The target is 5-formyltetrahydrofolate cyclo-ligase from Bacillaceae, an enzyme of folate metabolism. The site lies in the C-terminal part of the sequence shown, where loops, helices and strands present a mixture of hydrophobic, polar and charged side chains.

Target sequence: MEGYNIIWRCAFVKKELRKKGLDILKSLVGEERNKISTEIEKSLYQTELWKKSNVIGITISQAHEIDTYPVIKNAWEDGKQVAIPKCYPKQNQLVFYQFTSFDDLETVYYGLKEPIMEKTKELHRDEIDLMIVPGLLFDNRGYRIGYGGGYYDRYLVHFPNHTIALATNRQLVEEVPNDVYDIPVQHLITESGVIY

The binder is a 124-residue nanobody that starts as: QVQLQESGGGLVQTGGSLRLSCKASGRISDLFTLAWSRQAPGKQREFVASIFAKDGSTYYSGSVKGRFTVSRDNAKETVYLQMNDLKPEDSAVYYCAARPPRPSIPPGGLYDYWGRGTQVTVSS

Predicted complex (target, then binder):
Amino acid sequence: MEGYNIIWRCAFVKKELRKKGLDILKSLVGEERNKISTEIEKSLYQTELWKKSNVIGITISQAHEIDTYPVIKNAWEDGKQVAIPKCYPKQNQLVFYQFTSFDDLETVYYGLKEPIMEKTKELHRDEIDLMIVPGLLFDNRGYRIGYGGGYYDRYLVHFPNHTIALATNRQLVEEVPNDVYDIPVQHLITESGVIY
Amino acid sequence: QVQLQESGGGLVQTGGSLRLSCKASGRISDLFTLAWSRQAPGKQREFVASIFAKDGSTYYSGSVKGRFTVSRDNAKETVYLQMNDLKPEDSAVYYCAARPPRPSIPPGGLYDYWGRGTQVTVSS
Repeated sequence: MEGYNIIWRCAFVKKELRKKGLDILKSLVGEERNKISTEIEKSLYQTELWKKSNVIGITISQAHEIDTYPVIKNAWEDGKQVAIPKCYPKQNQLVFYQFTSFDDLETVYYGLKEPIMEKTKELHRDEIDLMIVPGLLFDNRGYRIGYGGGYYDRYLVHFPNHTIALATNRQLVEEVPNDVYDIPVQHLITESGVIY
Repeated sequence: QVQLQESGGGLVQTGGSLRLSCKASGRISDLFTLAWSRQAPGKQREFVASIFAKDGSTYYSGSVKGRFTVSRDNAKETVYLQMNDLKPEDSAVYYCAARPPRPSIPPGGLYDYWGRGTQVTVSS
């Protein structure tokens, strides 16, 4: 029964942490959000990981999230390929597709933007040099509270290259509850620069 | 701390086969992911294949898919890489690597534990 209680307590704590992370993101509006995003971009583009990467995996940000649109545009201007994910809930997996134009998107569940299958080709895990991993909260060990589907943890099990998370300092917490199969991100960049 | 030791490298002709072994000093079921990487002279290290300790699922780079097979023997604490239809481009030092469930070291590495490598040379 103690093991059962531990499992239930972890699930409740993660649910509360997701709400906290969402509230933090929703509180970032207007010029504050833009300023934070700009500082993150400056730090990202100066890293050797960004400079050496030719294929970037990244999400299309929603309105409350740290803005990824400028990062995607910068990647294209720099001659990099961009890959964006599509969720396949039946298979419990993400598949990443080449992304060359915002015209290649469609809106699906919960306002998510995903690739139009007829316009895009799949990019496999080993073809992506750097993955920009989304999250709601992060700790100093690289563990994160995600949106609840576990898609990135399953994807990252076999992902052989580097991972970076982009976040505001307010999304940092002392400790994220994690189990043995959660995958931490390697690096975190905030408006304060490269944190780790 | 887990030590990894590769063996089975050598010289083979194009089209030949070779089987690499990676013996762990601890239980491989306590590791998270075990992987094979390779590095040719003057090239960056590249991913070859991986196996997830929990469910045995595997993943292969596009350059080796269909030709290489990764497997494990938990009783021997060993991970294997069966390499078939070898090509000169497969010539490299092959490394075994492992990611534990909770890495404790600072950022910068994909895997916490690395073997010393074994040379594979494919002659034309």

All structures and binding effects here are predicted by computation, and none is measured at the bench. Numbering runs sequentially along each chain, without an antibody scheme. Every mutation is in the binder, and each mutant is compared with the baseline, the best design so far.

Problem: In CDR2, Ser57 hydrogen-bonds to target His158 and Thr58 grazes it, while Tyr111 in CDR3 brushes target Pro160. What follows from Ser57 to Gln, Thr58 to Ile and Tyr111 to Arg?

Solution: The predicted effect is negative. The binder shifts, Gln57 rests against His158 without the hydrogen bond, and the other two make no lasting contact. The lost bond may matter, but no mutation is isolated.

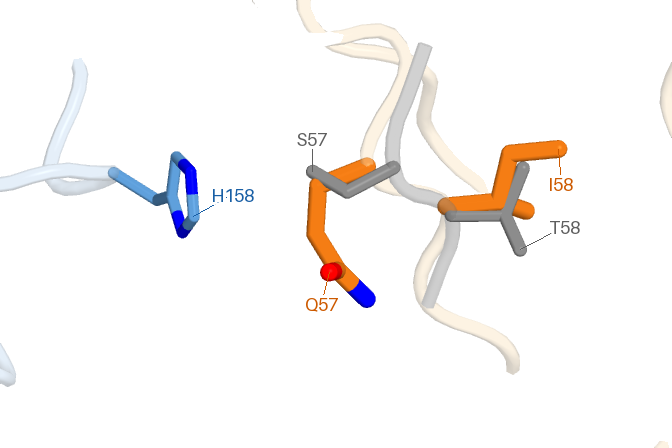
Ser57 to Gln and Thr58 to Ile near target His158, with the old binder overlaid on the new pose, old side chains gray, new ones orange and target residues blue. Throughout, dashed lines are the polar contacts of just the one model drawn; the text goes by what most predictions agree on, which may be fewer bonds.

Problem: Phe32 in CDR1 lies against target Val157, Tyr181 and Ile183, and Pro101 in CDR3 against target Val180. What if Phe32 to Ile and Pro101 to Val join Ser57 to Ala, beside target His158?

Solution: The predicted effect is strongly negative, and no reliable binding arrangement emerges. Alanine lacks serine's hydrogen-bonding hydroxyl, though any of the three could be responsible.

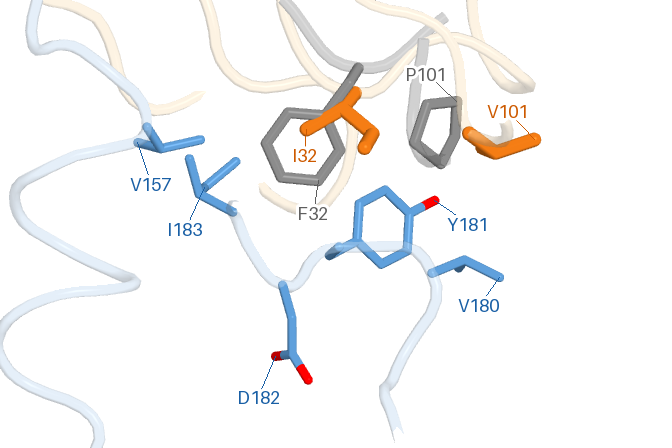
Phe32 to Ile and Pro101 to Val, with target Val157, Val180, Tyr181 and Ile183.

Problem: Phe52 in CDR2 presses on target Val157 and Tyr181. How does Phe52 to Met fare?

Solution: This mutation has a strongly negative predicted effect, leaving the binder's placement uncertain. Methionine is hydrophobic but flexible, so the patch probably prefers a broad, rigid ring.

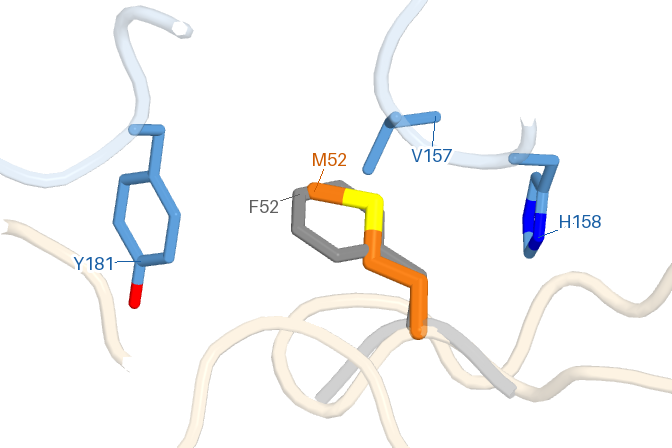
Phe52 to Met, with target Val157, His158 and Tyr181.

Problem: Thr33 in CDR1 hydrogen-bonds to the backbone of target Val157. What does Thr33 to Trp do?

Solution: Its predicted effect is sharply negative, with no dependable pose. A position this close to the target's backbone probably has no room for tryptophan.

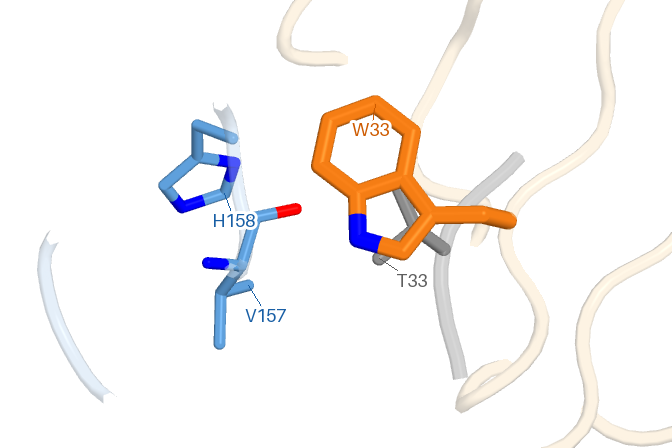
Thr33 to Trp beside target Val157 and His158.

Problem: Binder Phe32 contacts target Val157, Tyr181 and Ile183. What about Phe32 to Leu?

Solution: The predicted effect is positive, and this mutant becomes the baseline. Leu32 keeps Tyr181 and Ile183 but leaves Val157, while binder Tyr59 stops packing against target Asp126. A smaller hydrophobic side chain may fit more comfortably, although the contacts alone do not explain the gain.

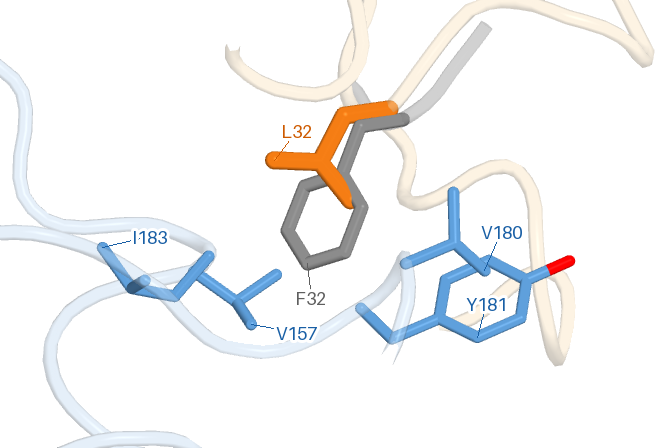
Phe32 to Leu, with target Val157, Val180, Tyr181 and Ile183.

Problem: In CDR3, Ser104 skims target Arg141 and Gly108 skims target Gln186. What comes of Ser104 to Gln with Gly108 to Ser?

Solution: The predicted effect is about neutral, so the baseline stays. Neither new residue holds a target contact, suggesting that both lie at the interface's edge.

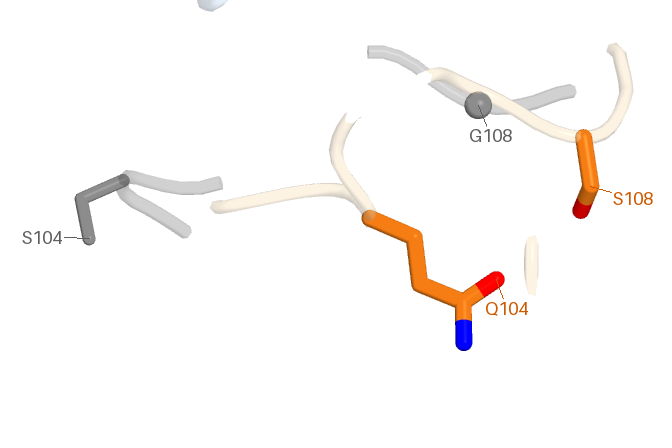
Ser104 to Gln and Gly108 to Ser, with the old binder overlaid on the new pose.

Problem: In CDR2, Ser50 hydrogen-bonds to target His158, and Phe52 covers target Val157 and Tyr181. What happens with Ser50 to His and Phe52 to Val?

Solution: Together they have a strongly negative predicted effect. His50 hydrogen-bonds to His158 and the Val157 backbone, and the backbone of binder Gly62 bonds to target Asp126. However, Val52 misses Tyr181, and binder Thr33 loses its bond to Val157. Extra hydrogen bonds apparently cannot replace the ring's packing.

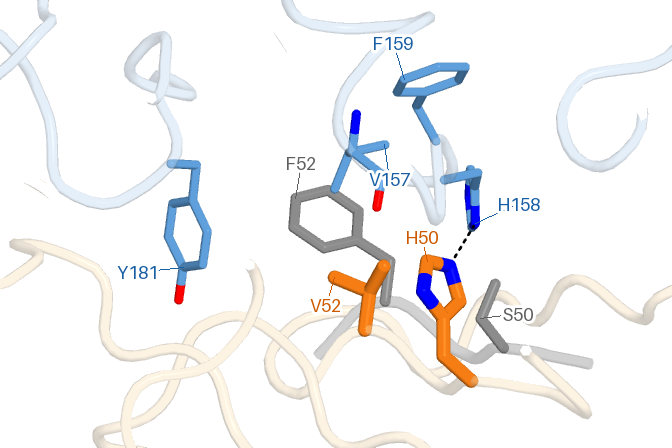
Phe52 to Val and Ser50 to His, with target Val157, His158, Phe159 and Tyr181.

Problem: Binder Ser57 now hydrogen-bonds to target His158 through both backbone and side chain. What is the effect of Ser57 to Thr?

Solution: It is predicted to be strongly negative, and the binder finds no convincing position. The hydroxyl survives, so the likely trouble is threonine's methyl branch next to the backbone.

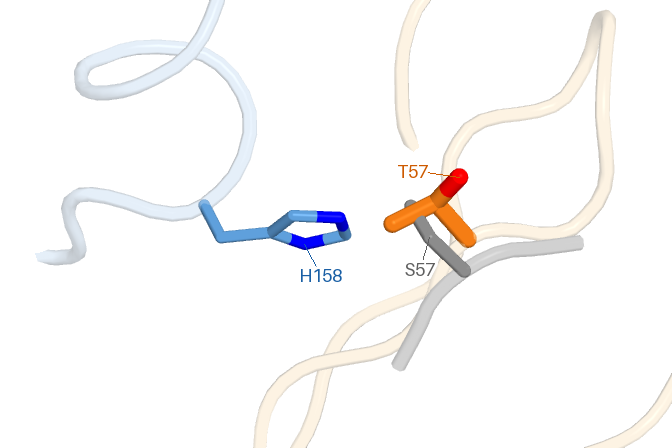
Ser57 to Thr beside target His158.

Problem: Lys54 in CDR2 leans on target Tyr181. In CDR3, Arg99 grazes target Leu156, Phe159 and Ile183, and Arg102 rests on target Tyr143. How do Lys54 to Val, Arg99 to Tyr and Arg102 to Gln fare?

Solution: The predicted effect is heavily negative, with no well-defined complex. Losing long side chains may cost packing, but three positive charges also vanish, and the causes cannot be separated.

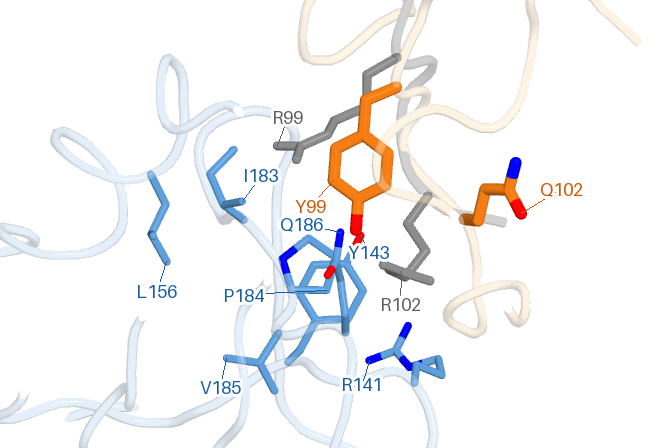
Arg99 to Tyr and Arg102 to Gln, with target residues including Arg141, Tyr143, Leu156 and Ile183.

Problem: Binder Thr33, Pro101 and Arg102 meet target Val157, Val180 and Tyr143, respectively. What about Thr33 to Arg, Pro101 to Lys and Arg102 to Ala?

Solution: A large negative effect is predicted, and the pose is unresolved. Arginine may crowd position 33, as suspected for tryptophan, though the CDR3 mutations could contribute.

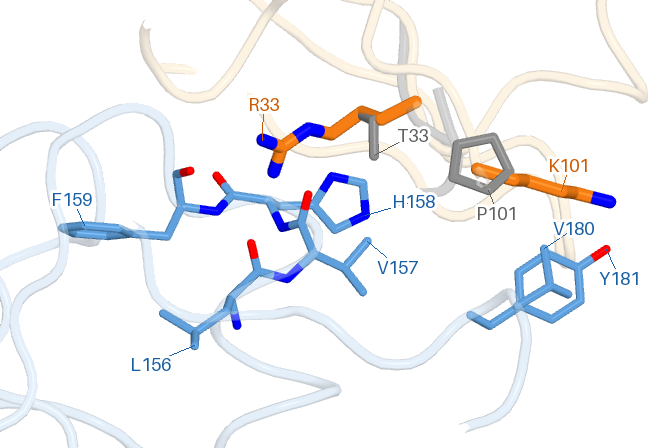
Thr33 to Arg and Pro101 to Lys, overlaid on the earlier pose near target Val157, His158, Val180 and Tyr181.

Problem: Gly109 in CDR3 only just reaches target Gln186. What does Gly109 to Tyr bring?

Solution: Its predicted effect is essentially neutral, and it is not kept. Tyr109 still only grazes Gln186, while binder framework residue Phe47 loses its packing against target Asp126. There seems to be room for the ring but little for it to grip.

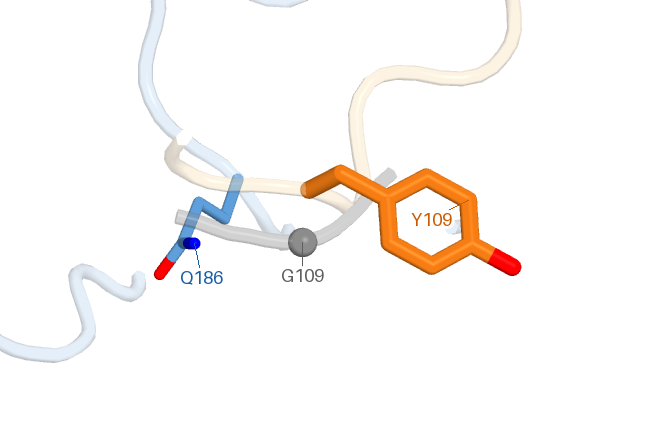
Gly109 to Tyr near target Gln186.

Problem: Binder Ser50 bonds to target His158, and binder Arg102 lies on target Tyr143. What follows from Ser50 to Glu with Arg102 to His?

Solution: The predicted effect is strongly negative, with no trustworthy placement. Glutamate may be too long for serine's spot, though His102 could share the blame.

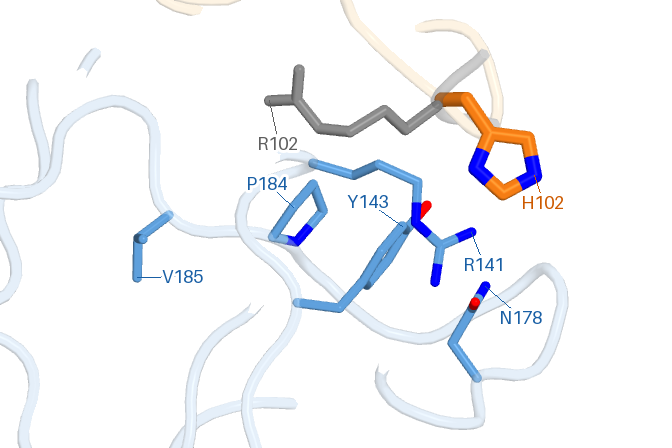
Arg102 to His, overlaid on the earlier pose near target Arg141, Tyr143 and Pro184.

Problem: Tyr59 in CDR2 hydrogen-bonds to target Asp126 and the Arg125 backbone, and packs against target Arg125 and His158. Binder Arg102 meets target Tyr143, and binder Tyr111 brushes target Pro160. What of Tyr59 to Asn, Arg102 to Ile and Tyr111 to Val?

Solution: This mutant's predicted effect is sharply negative, and its pose is uncertain. Asparagine probably cannot span tyrosine's partners, but it is not tested alone.

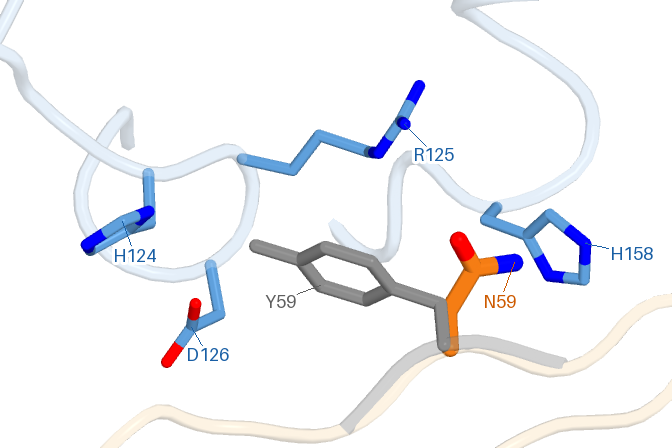
Tyr59 to Asn, overlaid on the earlier pose near target His124, Arg125, Asp126 and His158.

Problem: Ile51 in CDR2 lightly touches target His158, as Pro106 and Gly109 in CDR3 do target Asn140 and Gln186. How do Ile51 to Leu, Pro106 to Thr and Gly109 to Tyr fare?

Solution: A positive effect is predicted, and all three enter the baseline. Leu51 and Tyr109 still touch only lightly, Thr106 has no stable contact, and binder Thr33 loses its bond to target Val157. These contacts do not explain the gain. Since Tyr109 alone is neutral, the other mutations or the combination probably account for it.

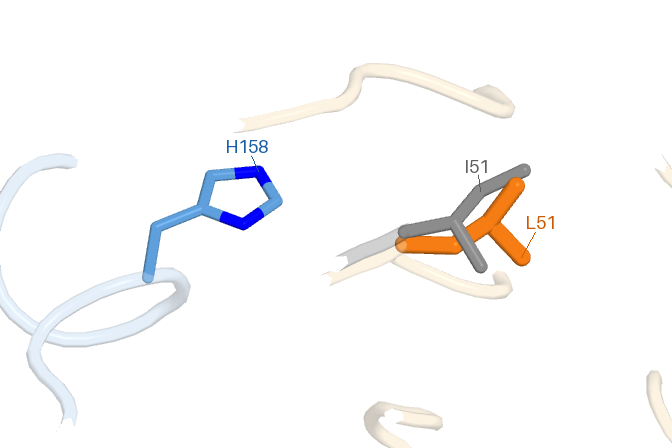
Ile51 to Leu near target His158.

Problem: Binder Ser57 bonds to target His158, and Leu110 in CDR3 sits against target Pro160. What happens with Ser57 to Asp and Leu110 to Pro?

Solution: The predicted effect is positive, and both are carried forward. Each keeps its predecessor's contact. Binder Arg102, Ile105 and Tyr109 gain packing against target Arg141, His187 and His162, respectively, while binder Pro103 leaves target Arg141 and Pro184. Proline may reshape CDR3, and aspartate may suit the histidine, but neither can be credited alone.

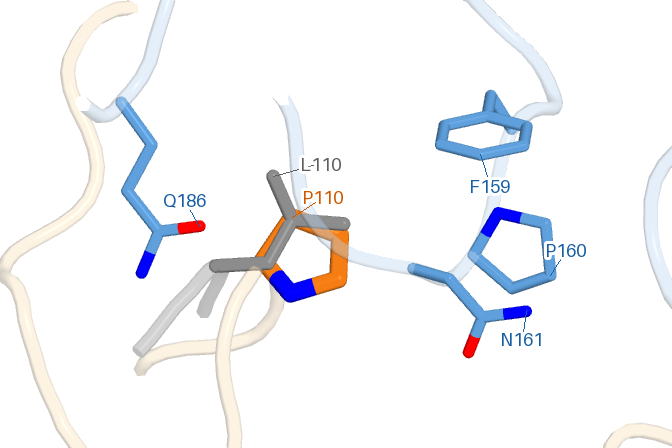
Leu110 to Pro, with target Phe159, Pro160, Asn161 and Gln186.

Problem: Binder Ser50 bonds to target His158, while binder Tyr59 spans target Arg125, Asp126 and His158. What do Ser50 to Asn and Tyr59 to Pro do?

Solution: Their predicted effect is strongly negative, with no credible complex. Proline lacks tyrosine's aromatic ring and hydroxyl and may distort the backbone, while asparagine may crowd His158.

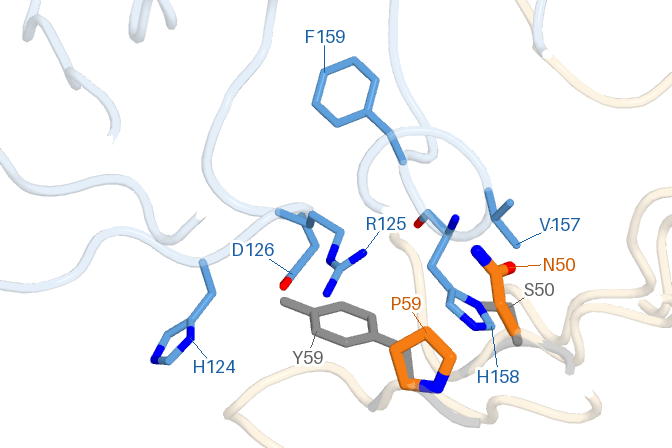
Tyr59 to Pro and Ser50 to Asn, overlaid on the earlier pose near target Arg125, Asp126, Val157 and His158.

The best design carries Phe32 to Leu, Ile51 to Leu, Ser57 to Asp, Pro106 to Thr, Gly109 to Tyr and Leu110 to Pro. It is predicted to be far better than the start, and its interface is modelled with confidence.

Final sequence: QVQLQESGGGLVQTGGSLRLSCKASGRISDLLTLAWSRQAPGKQREFVASLFAKDGDTYYSGSVKGRFTVSRDNAKETVYLQMNDLKPEDSAVYYCAARPPRPSITPGYPYDYWGRGTQVTVSS

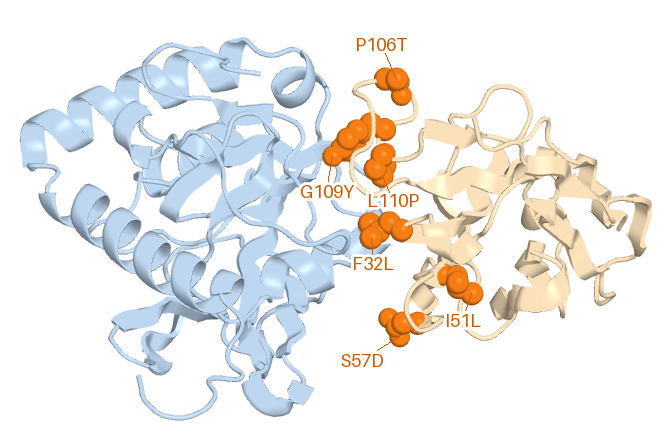
The final complex, with the target pale blue, the binder pale orange and side chains that differ from the start as orange spheres.

What, then, does this target want? Around target His158, the predictions favor short hydrogen-bonding partners, Ser50 and Asp57 or Ser57, with binder Tyr59 reaching across to target Arg125 and Asp126. On the hydrophobic patch of target Val157, Tyr181 and Ile183, they favor an aromatic ring at binder position 52, leucine at 32 and a small residue at 33. In CDR3, the favored design sets Pro101 against target Val180, Pro110 against target Pro160, and Arg102 against target Arg141 and Tyr143, although these positions are only tested in combination.

The predictions argue against bulk at 33, branching next to the backbone at 57 and losing the ring at 52. Less certainly, because the evidence comes from combined mutations, they also disfavor enlarging Ser50 or replacing Tyr59 or Arg102.